Changing a nanobody against an archaeal winged helix protein

The target is a winged helix-turn-helix domain-containing protein from Archaea.

Target sequence: MTEELVGYISGNRKREQIIQALSNGALEMSKIAKMARMPKRLAIKLLEDLERKELVKADGETYSLTETGIEIENRIRGM

Starting nanobody, numbered sequentially along the chain: EVQLVESGGGLVQPGGSLRLSCAASDYTISSLHMGWYRQAPGKGREFVAAIFRGGGTLYADSVKGRFTISRDNSKNTVYLQMNSLRAEDTAVYYCAAVRPRNLEEEYWGQGTQVTVSS

Predicted starting complex, target first:
Amino acid sequence: MTEELVGYISGNRKREQIIQALSNGALEMSKIAKMARMPKRLAIKLLEDLERKELVKADGETYSLTETGIEIENRIRGM
Amino acid sequence: EVQLVESGGGLVQPGGSLRLSCAASDYTISSLHMGWYRQAPGKGREFVAAIFRGGGTLYADSVKGRFTISRDNSKNTVYLQMNSLRAEDTAVYYCAAVRPRNLEEEYWGQGTQVTVSS
Repeated sequence: MTEELVGYISGNRKREQIIQALSNGALEMSKIAKMARMPKRLAIKLLEDLERKELVKADGETYSLTETGIEIENRIRGM
Repeated sequence: EVQLVESGGGLVQPGGSLRLSCAASDYTISSLHMGWYRQAPGKGREFVAAIFRGGGTLYADSVKGRFTISRDNSKNTVYLQMNSLRAEDTAVYYCAAVRPRNLEEEYWGQGTQVTVSS
């Protein structure tokens, strides 16, 4: 299952950029969109998709990687 | 330790449908990422579908639009609805589970045979 999640993230530059933006800690939506250089509406949709796959989690106004998200980000970074 | 038991395999004609079930015991599936893999004779095990703890899904390109993974937490069971079956779908289908905290710790069922033949 790890390989499939790695492929899901690394196969889409915009998903990868969001995951990379969160690699150092939780961020607000607007900061994520700015760092990943994407429109806020696209960031919202991608974060919802990532949350449904348990790769990110929302806490109030911020998003962070889940334990699964951290494992996948580490795997991608080591590539 | 998570124990997984598949059922619902069988012989079906091309274009037909089957629904596979995977019942879990000794752990609540709502806490797990669940998936289906398959292995045809002489080939490696390949990914079919996953349903994550958060409810999102992921499919292999070869089954998109034909197969649907779903979960019923009240029955502690994961399903694979397989429609428009083809000869190349013939394989042993395995249910798999991982804990979100440790993706390297995989749990597998014994497999159920699906045969698509006219």

All structures and binding effects here are computed, not measured.

Q: What is the predicted verdict on H33→Y in the nanobody's CDR1: a help, a hindrance, or neither?

A: A large help. Like histidine, tyrosine rests against the target's M1 and E54 and hydrogen bonds to its T68, but it also hydrogen bonds to E54. The binder's F52 and R53 gain contacts with E54 too, while a few others fade. The longer reach of the hydroxyl probably helps anchor this acidic loop residue. Y33 is carried forward.

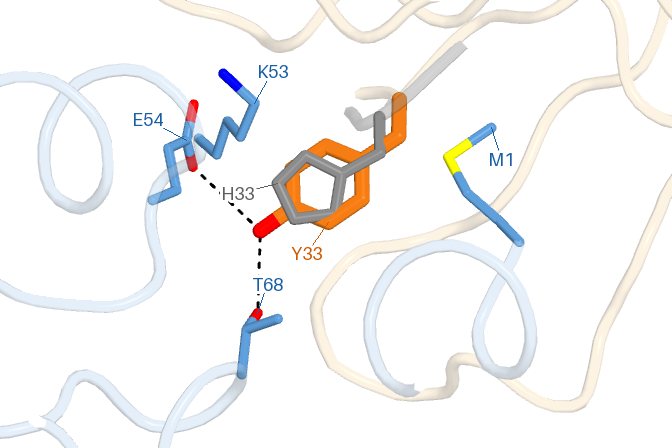
H33→Y beside the target's M1, K53, E54 and T68, with the old side chain gray, the new one orange and target residues blue. Here and below, any dashes link polar atoms that lie close in one sampled model; a bond that most other predictions lack is treated as absent in the text.

Q: If we make F52→Y in CDR2, do we lose predicted affinity?

A: Yes, a great deal. Phenylalanine lies against the target's L5, K53 and E54, and with tyrosine the model finds no reliable placement for the binder. This partly greasy site may have no place for a polar group.

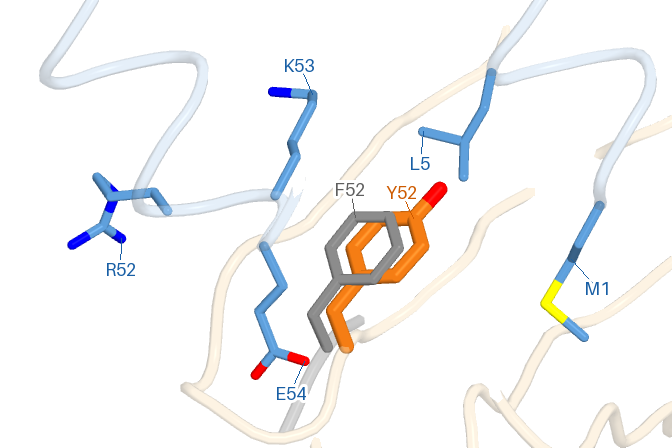
F52→Y with the target's M1, L5, R52, K53 and E54.

Q: True or false: T57→R in CDR2 is predicted to outperform the best design so far.

A: False, it underperforms. Either residue hydrogen bonds to the target's K53 through its backbone, so arginine's long side chain adds no contact of its own. Some contacts return elsewhere, which leaves the drop unexplained.

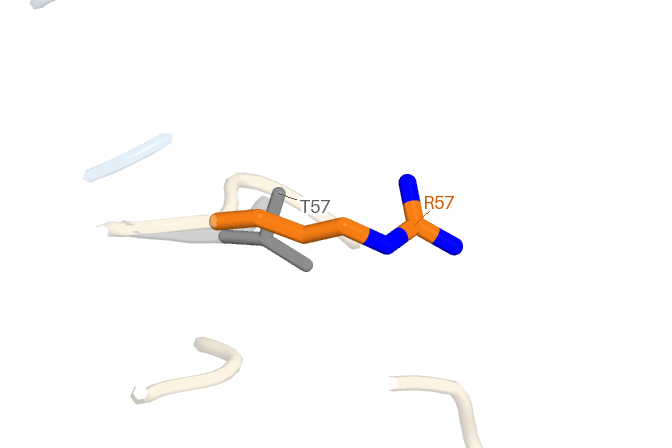
T57→R, with no target residue close enough to draw.

Q: Does the model count L103→Y in CDR3 as a help, a hindrance, or neither?

A: A serious hindrance. Leucine touches E71 on a target helix, whereas the tyrosine design has no dependable bound arrangement. A broad, rigid ring may be the wrong shape for this spot.

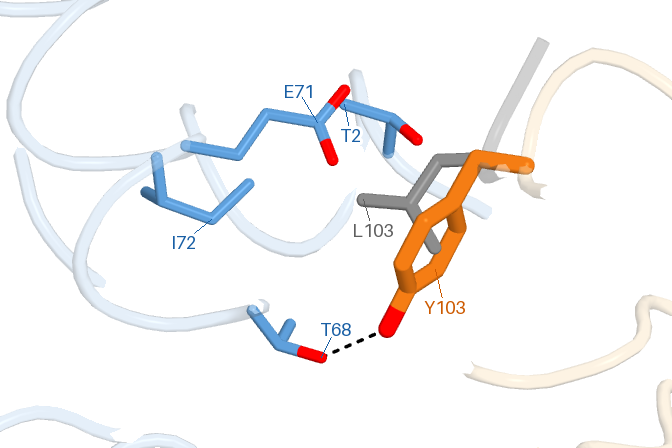
L103→Y near the target's T2, T68, E71 and I72.

Q: Would F52→E cost us predicted affinity?

A: Yes, heavily. The binder gives up the ring that meets the target's L5, K53 and E54, and the complex can no longer be modelled with confidence. Glutamate would put charge beside a leucine and another acid. Together with the tyrosine result, this suggests a preference for a nonpolar side chain.

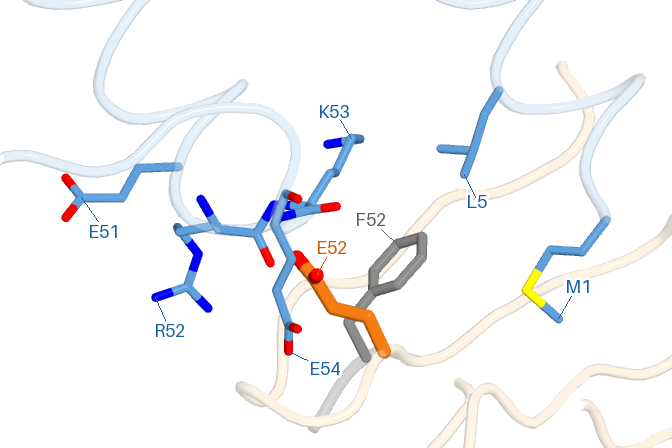
F52→E laid onto the earlier design's pose, near the target's L5, K53 and E54.

Q: True or false: G55→R with L58→I, both in CDR2, is predicted to beat the best design so far.

A: False, it falls far behind. Glycine only grazes the target's R52, and arginine finds no lasting partner. Leucine 58 spans the target's E4, Y8 and K53, while isoleucine keeps only K53. That lost coverage could matter, but this design cannot separate the two changes.

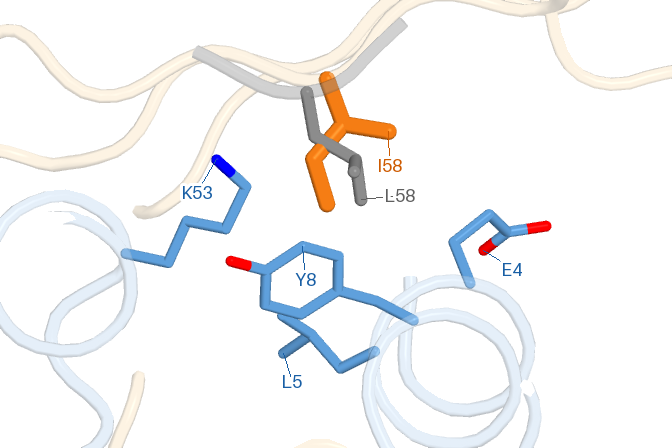
The L58→I change with the target's E4, L5, Y8 and K53.

Q: What is the computed verdict on G56→D in CDR2: help, hindrance, or neither?

A: A major hindrance. Glycine just brushes the target's R52, and although aspartate might seem a natural partner for arginine, no convincing complex emerges. The loop may need glycine's small size or backbone freedom here.

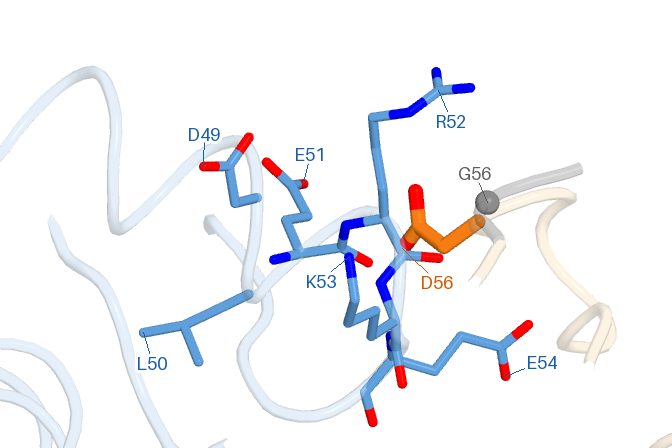
G56→D laid onto the earlier design's pose, with target residues D49 through E54.

Q: If we make L58→I alone, does predicted affinity fall?

A: Yes, sharply. Isoleucine still reaches the target's Y8 and K53 but lets go of E4, as it did in the paired design. This change is therefore damaging without G55→R. Isoleucine branches closer to the backbone, and probably cannot spread across the helix surface as leucine does.

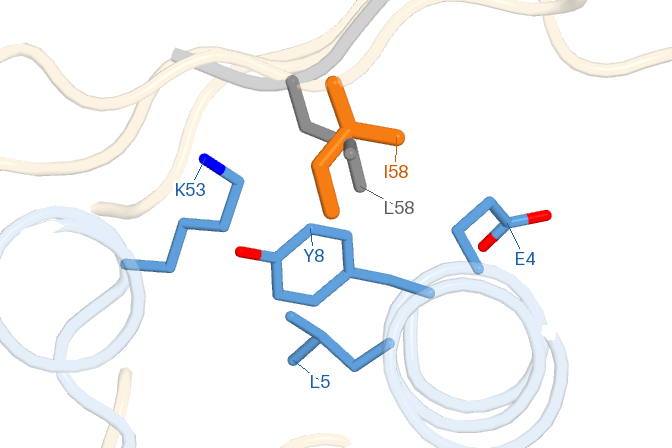
L58→I on its own, with the target's E4, L5, Y8 and K53.

Q: True or false: E104→D in CDR3 is expected to bind better than the best design so far.

A: True, it comes out ahead. Both acids form a salt bridge with the target's R75, so the contacts alone do not explain the gain. The shorter aspartate may hold that pairing with less flexibility to give up. D104 joins Y33 in the best design so far.

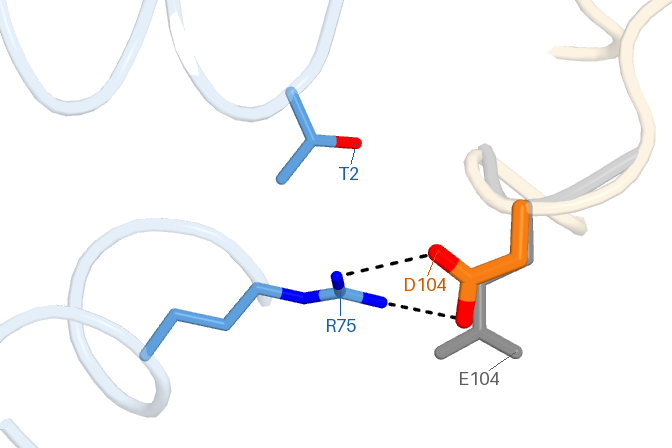
E104→D beside the target's T2 and R75.

Q: Is R53→Y in CDR2 predicted to help, hinder, or do neither?

A: It hinders badly. Tyrosine keeps the backbone hydrogen bond and close contact with the target's E54, but cannot replace arginine's salt bridge. The binder's Y33 also slips off the target's M1, and new backbone bonds to the target's R52 do not compensate. Positive charge facing E54 looks important.

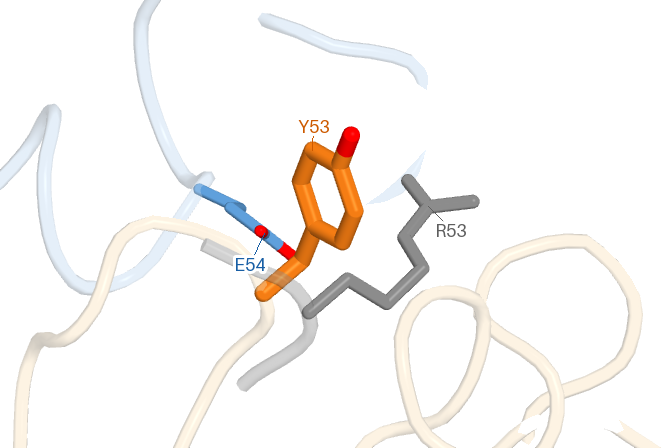
R53→Y next to the target's E54.

Q: If we combine G54→H in CDR2 with E106→Y in CDR3, do we lose predicted affinity?

A: No, we gain it. Histidine keeps glycine's backbone bond to the target's E54 and adds a ring against it. At binder position 106, glutamate hardly reaches the target's M1, whereas tyrosine hydrogen bonds to its backbone.

The binder's L103 also gains a backbone bond with M1, and its D104 bonds to the backbone of M1 and T2. Meanwhile, the binder's Y37 releases M1 and L103 leaves the target's E71. CDR3 appears to take a fuller hold on the start of the target chain, though neither change can be credited alone. Both are carried forward.

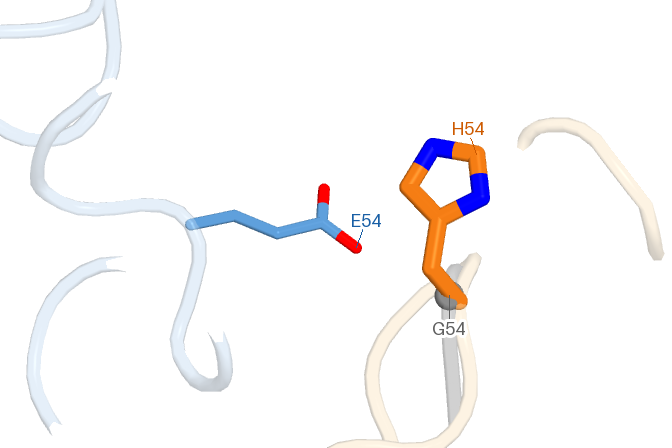
The G54→H change next to the target's E54.

Q: True or false: V98→M in CDR3 is predicted to improve on the best design so far.

A: False, it does far worse. Valine sits against the target's M1, and with methionine the binder's position becomes uncertain. Both are hydrophobic, so the likely problem is extra length where the binder's Y33 and A50 already flank M1.

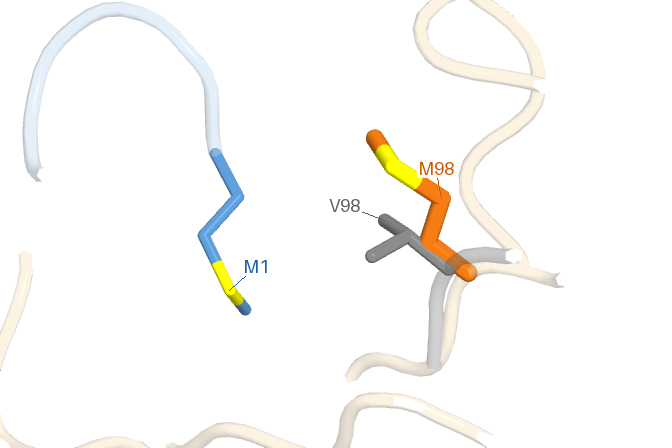
V98→M laid onto the earlier design's pose, beside the target's M1.

Q: How does the model judge L103→I: a help, a hindrance, or neither?

A: A large hindrance. Isoleucine keeps leucine's contacts with the target's T2, T68 and I72 and adds E71, but loses the backbone bond with M1. The neighboring D104 loses its bonds to the backbone of M1 and T2 and sits near the like-charged E71. As with tyrosine, a different shape seems to disturb how CDR3 settles.

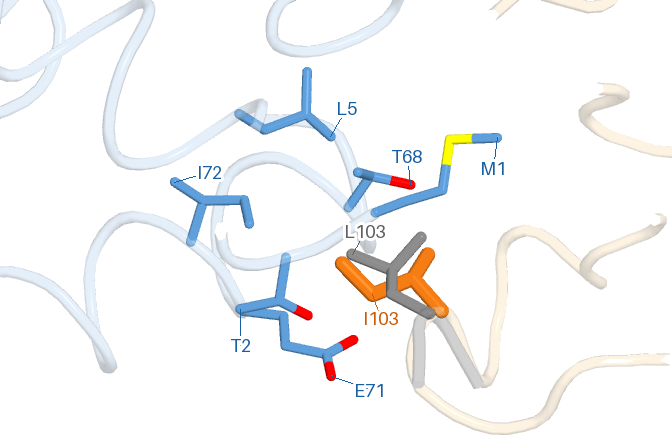
L103→I among the target's M1, T2, L5, T68, E71 and I72.

Q: Do R53→H and G56→K together lower predicted affinity?

A: Yes, severely, and the model offers no trustworthy complex. Mostly neutral histidine is a poor substitute for arginine in the salt bridge to the target's E54. Lysine puts bulk and positive charge where glycine skims the target's R52. Either change could be responsible.

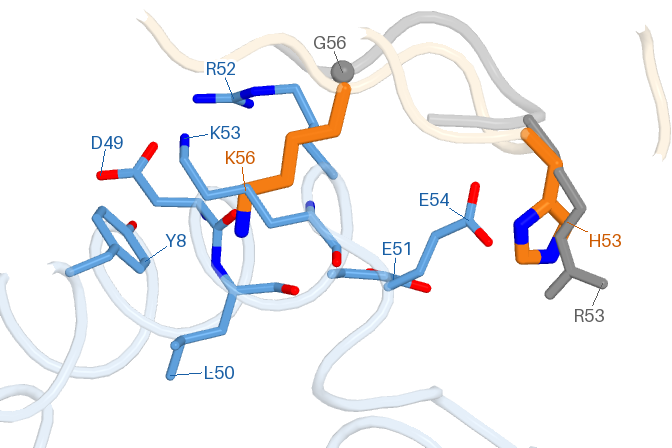
R53→H and G56→K laid onto the earlier design's pose, near the target's Y8 and D49 through E54.

Q: True or false: Y106→K is computed to bind better than the best design so far.

A: False, it underperforms. Tyrosine's hydrogen bond to the backbone of the target's M1 gives way to a glancing contact. The binder's D104 also loses its bonds to the backbone of M1 and T2, suggesting that tyrosine supports a wider network.

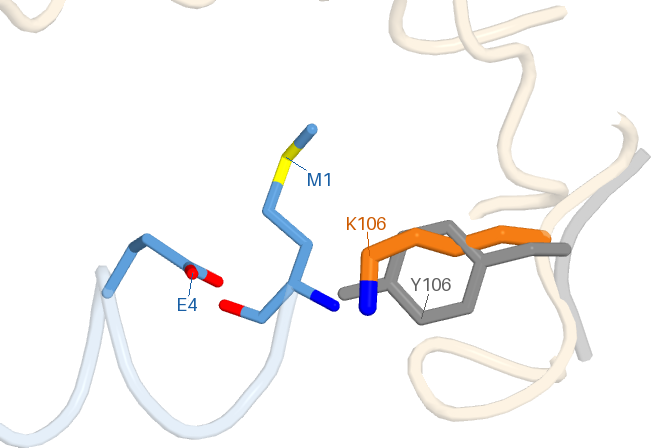
Y106→K with the target's M1 and E4.

Q: What is the predicted verdict on R53→G with R101→F: help, hindrance, or neither?

A: A severe hindrance. The binder's R53 in CDR2 pairs with the target's E54, and its R101 in CDR3 with the target's E67. Neither replacement can form a salt bridge, and no secure binding mode appears. Lost charge pairing is a plausible cause, but we cannot divide the blame.

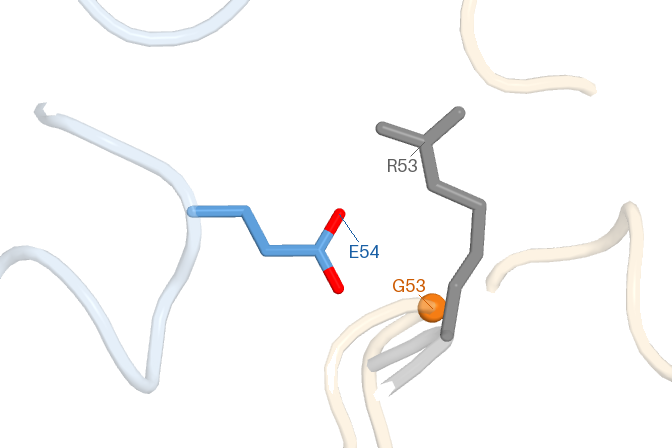
The R53→G change laid onto the earlier design's pose, beside the target's E54.

Q: If we make L58→D, is predicted affinity lost?

A: Yes, much of it. Without leucine across the target's E4, Y8 and K53, the model cannot settle on a complex. Aspartate offers little nonpolar surface and may repel E4. Like the isoleucine result, this points to leucine's coverage of the patch.

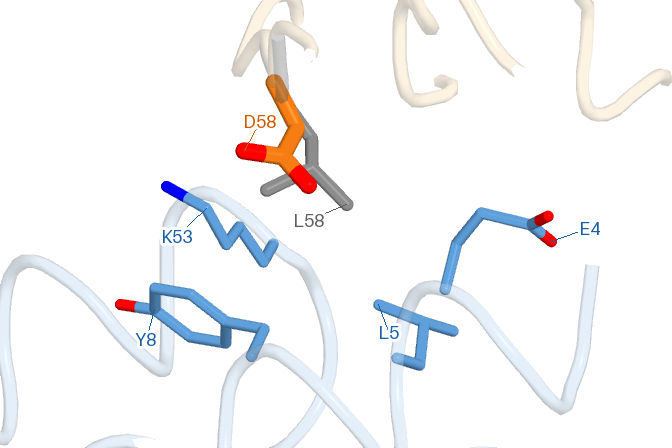
L58→D laid onto the earlier design's pose, with the target's E4, L5, Y8 and K53.

Q: True or false: Y106→R is predicted to outperform the best design so far.

A: False, it trails. Arginine forms salt bridges with the target's E3 and E4, but gives up tyrosine's bond to the M1 backbone. As with lysine, the binder's D104 loses its hold on the backbone of M1 and T2, and here it also approaches the target's acidic E71. The new charge pairs apparently do not repay that disruption.

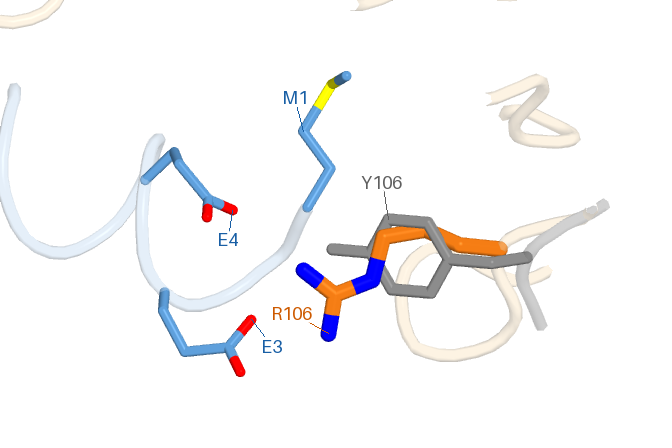
Y106→R with the target's M1, E3 and E4.

The best design overall carries H33→Y, G54→H, E104→D and E106→Y. It is predicted to bind far better than the starting nanobody, with a confidently modelled interface.

Final sequence: EVQLVESGGGLVQPGGSLRLSCAASDYTISSLYMGWYRQAPGKGREFVAAIFRHGGTLYADSVKGRFTISRDNSKNTVYLQMNSLRAEDTAVYYCAAVRPRNLDEYYWGQGTQVTVSS

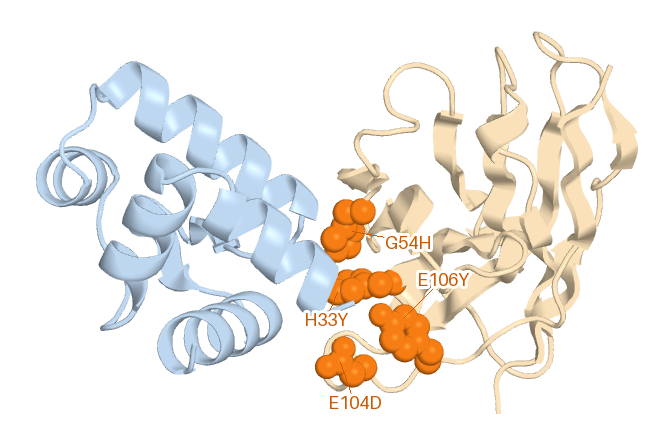
The final complex, with the target pale blue, the binder pale orange and side chains that differ from the start as orange spheres.

So what does this target want? Around its loop residue E54, the predictions favor a tyrosine at binder position 33 that also reaches the target's M1 and T68, a nonpolar ring at 52 and a positive arginine at 53. The binder's H54 adds contact here, though its separate value is untested.

At the start of the target chain, they favor a compact valine at binder position 98 against M1, with backbone hydrogen bonds from the binder's L103, D104 and Y106. The short acid at 104 also pairs with the target's R75, and the binder's R101 with E67. Leucine is preferred at 103, against the target's T2, T68 and I72, and at 58, across its E4, Y8 and K53. Framework residues Y37 and F47 also meet the target's E4.

The predictions argue against polar groups at binder position 52, losing the charge at 53, replacing glycine 56, arginine at 57, extra length at 98 and positive charge at 106. Even swapping either interface leucine for isoleucine is predicted to be costly, so shape seems to matter here as much as chemical class.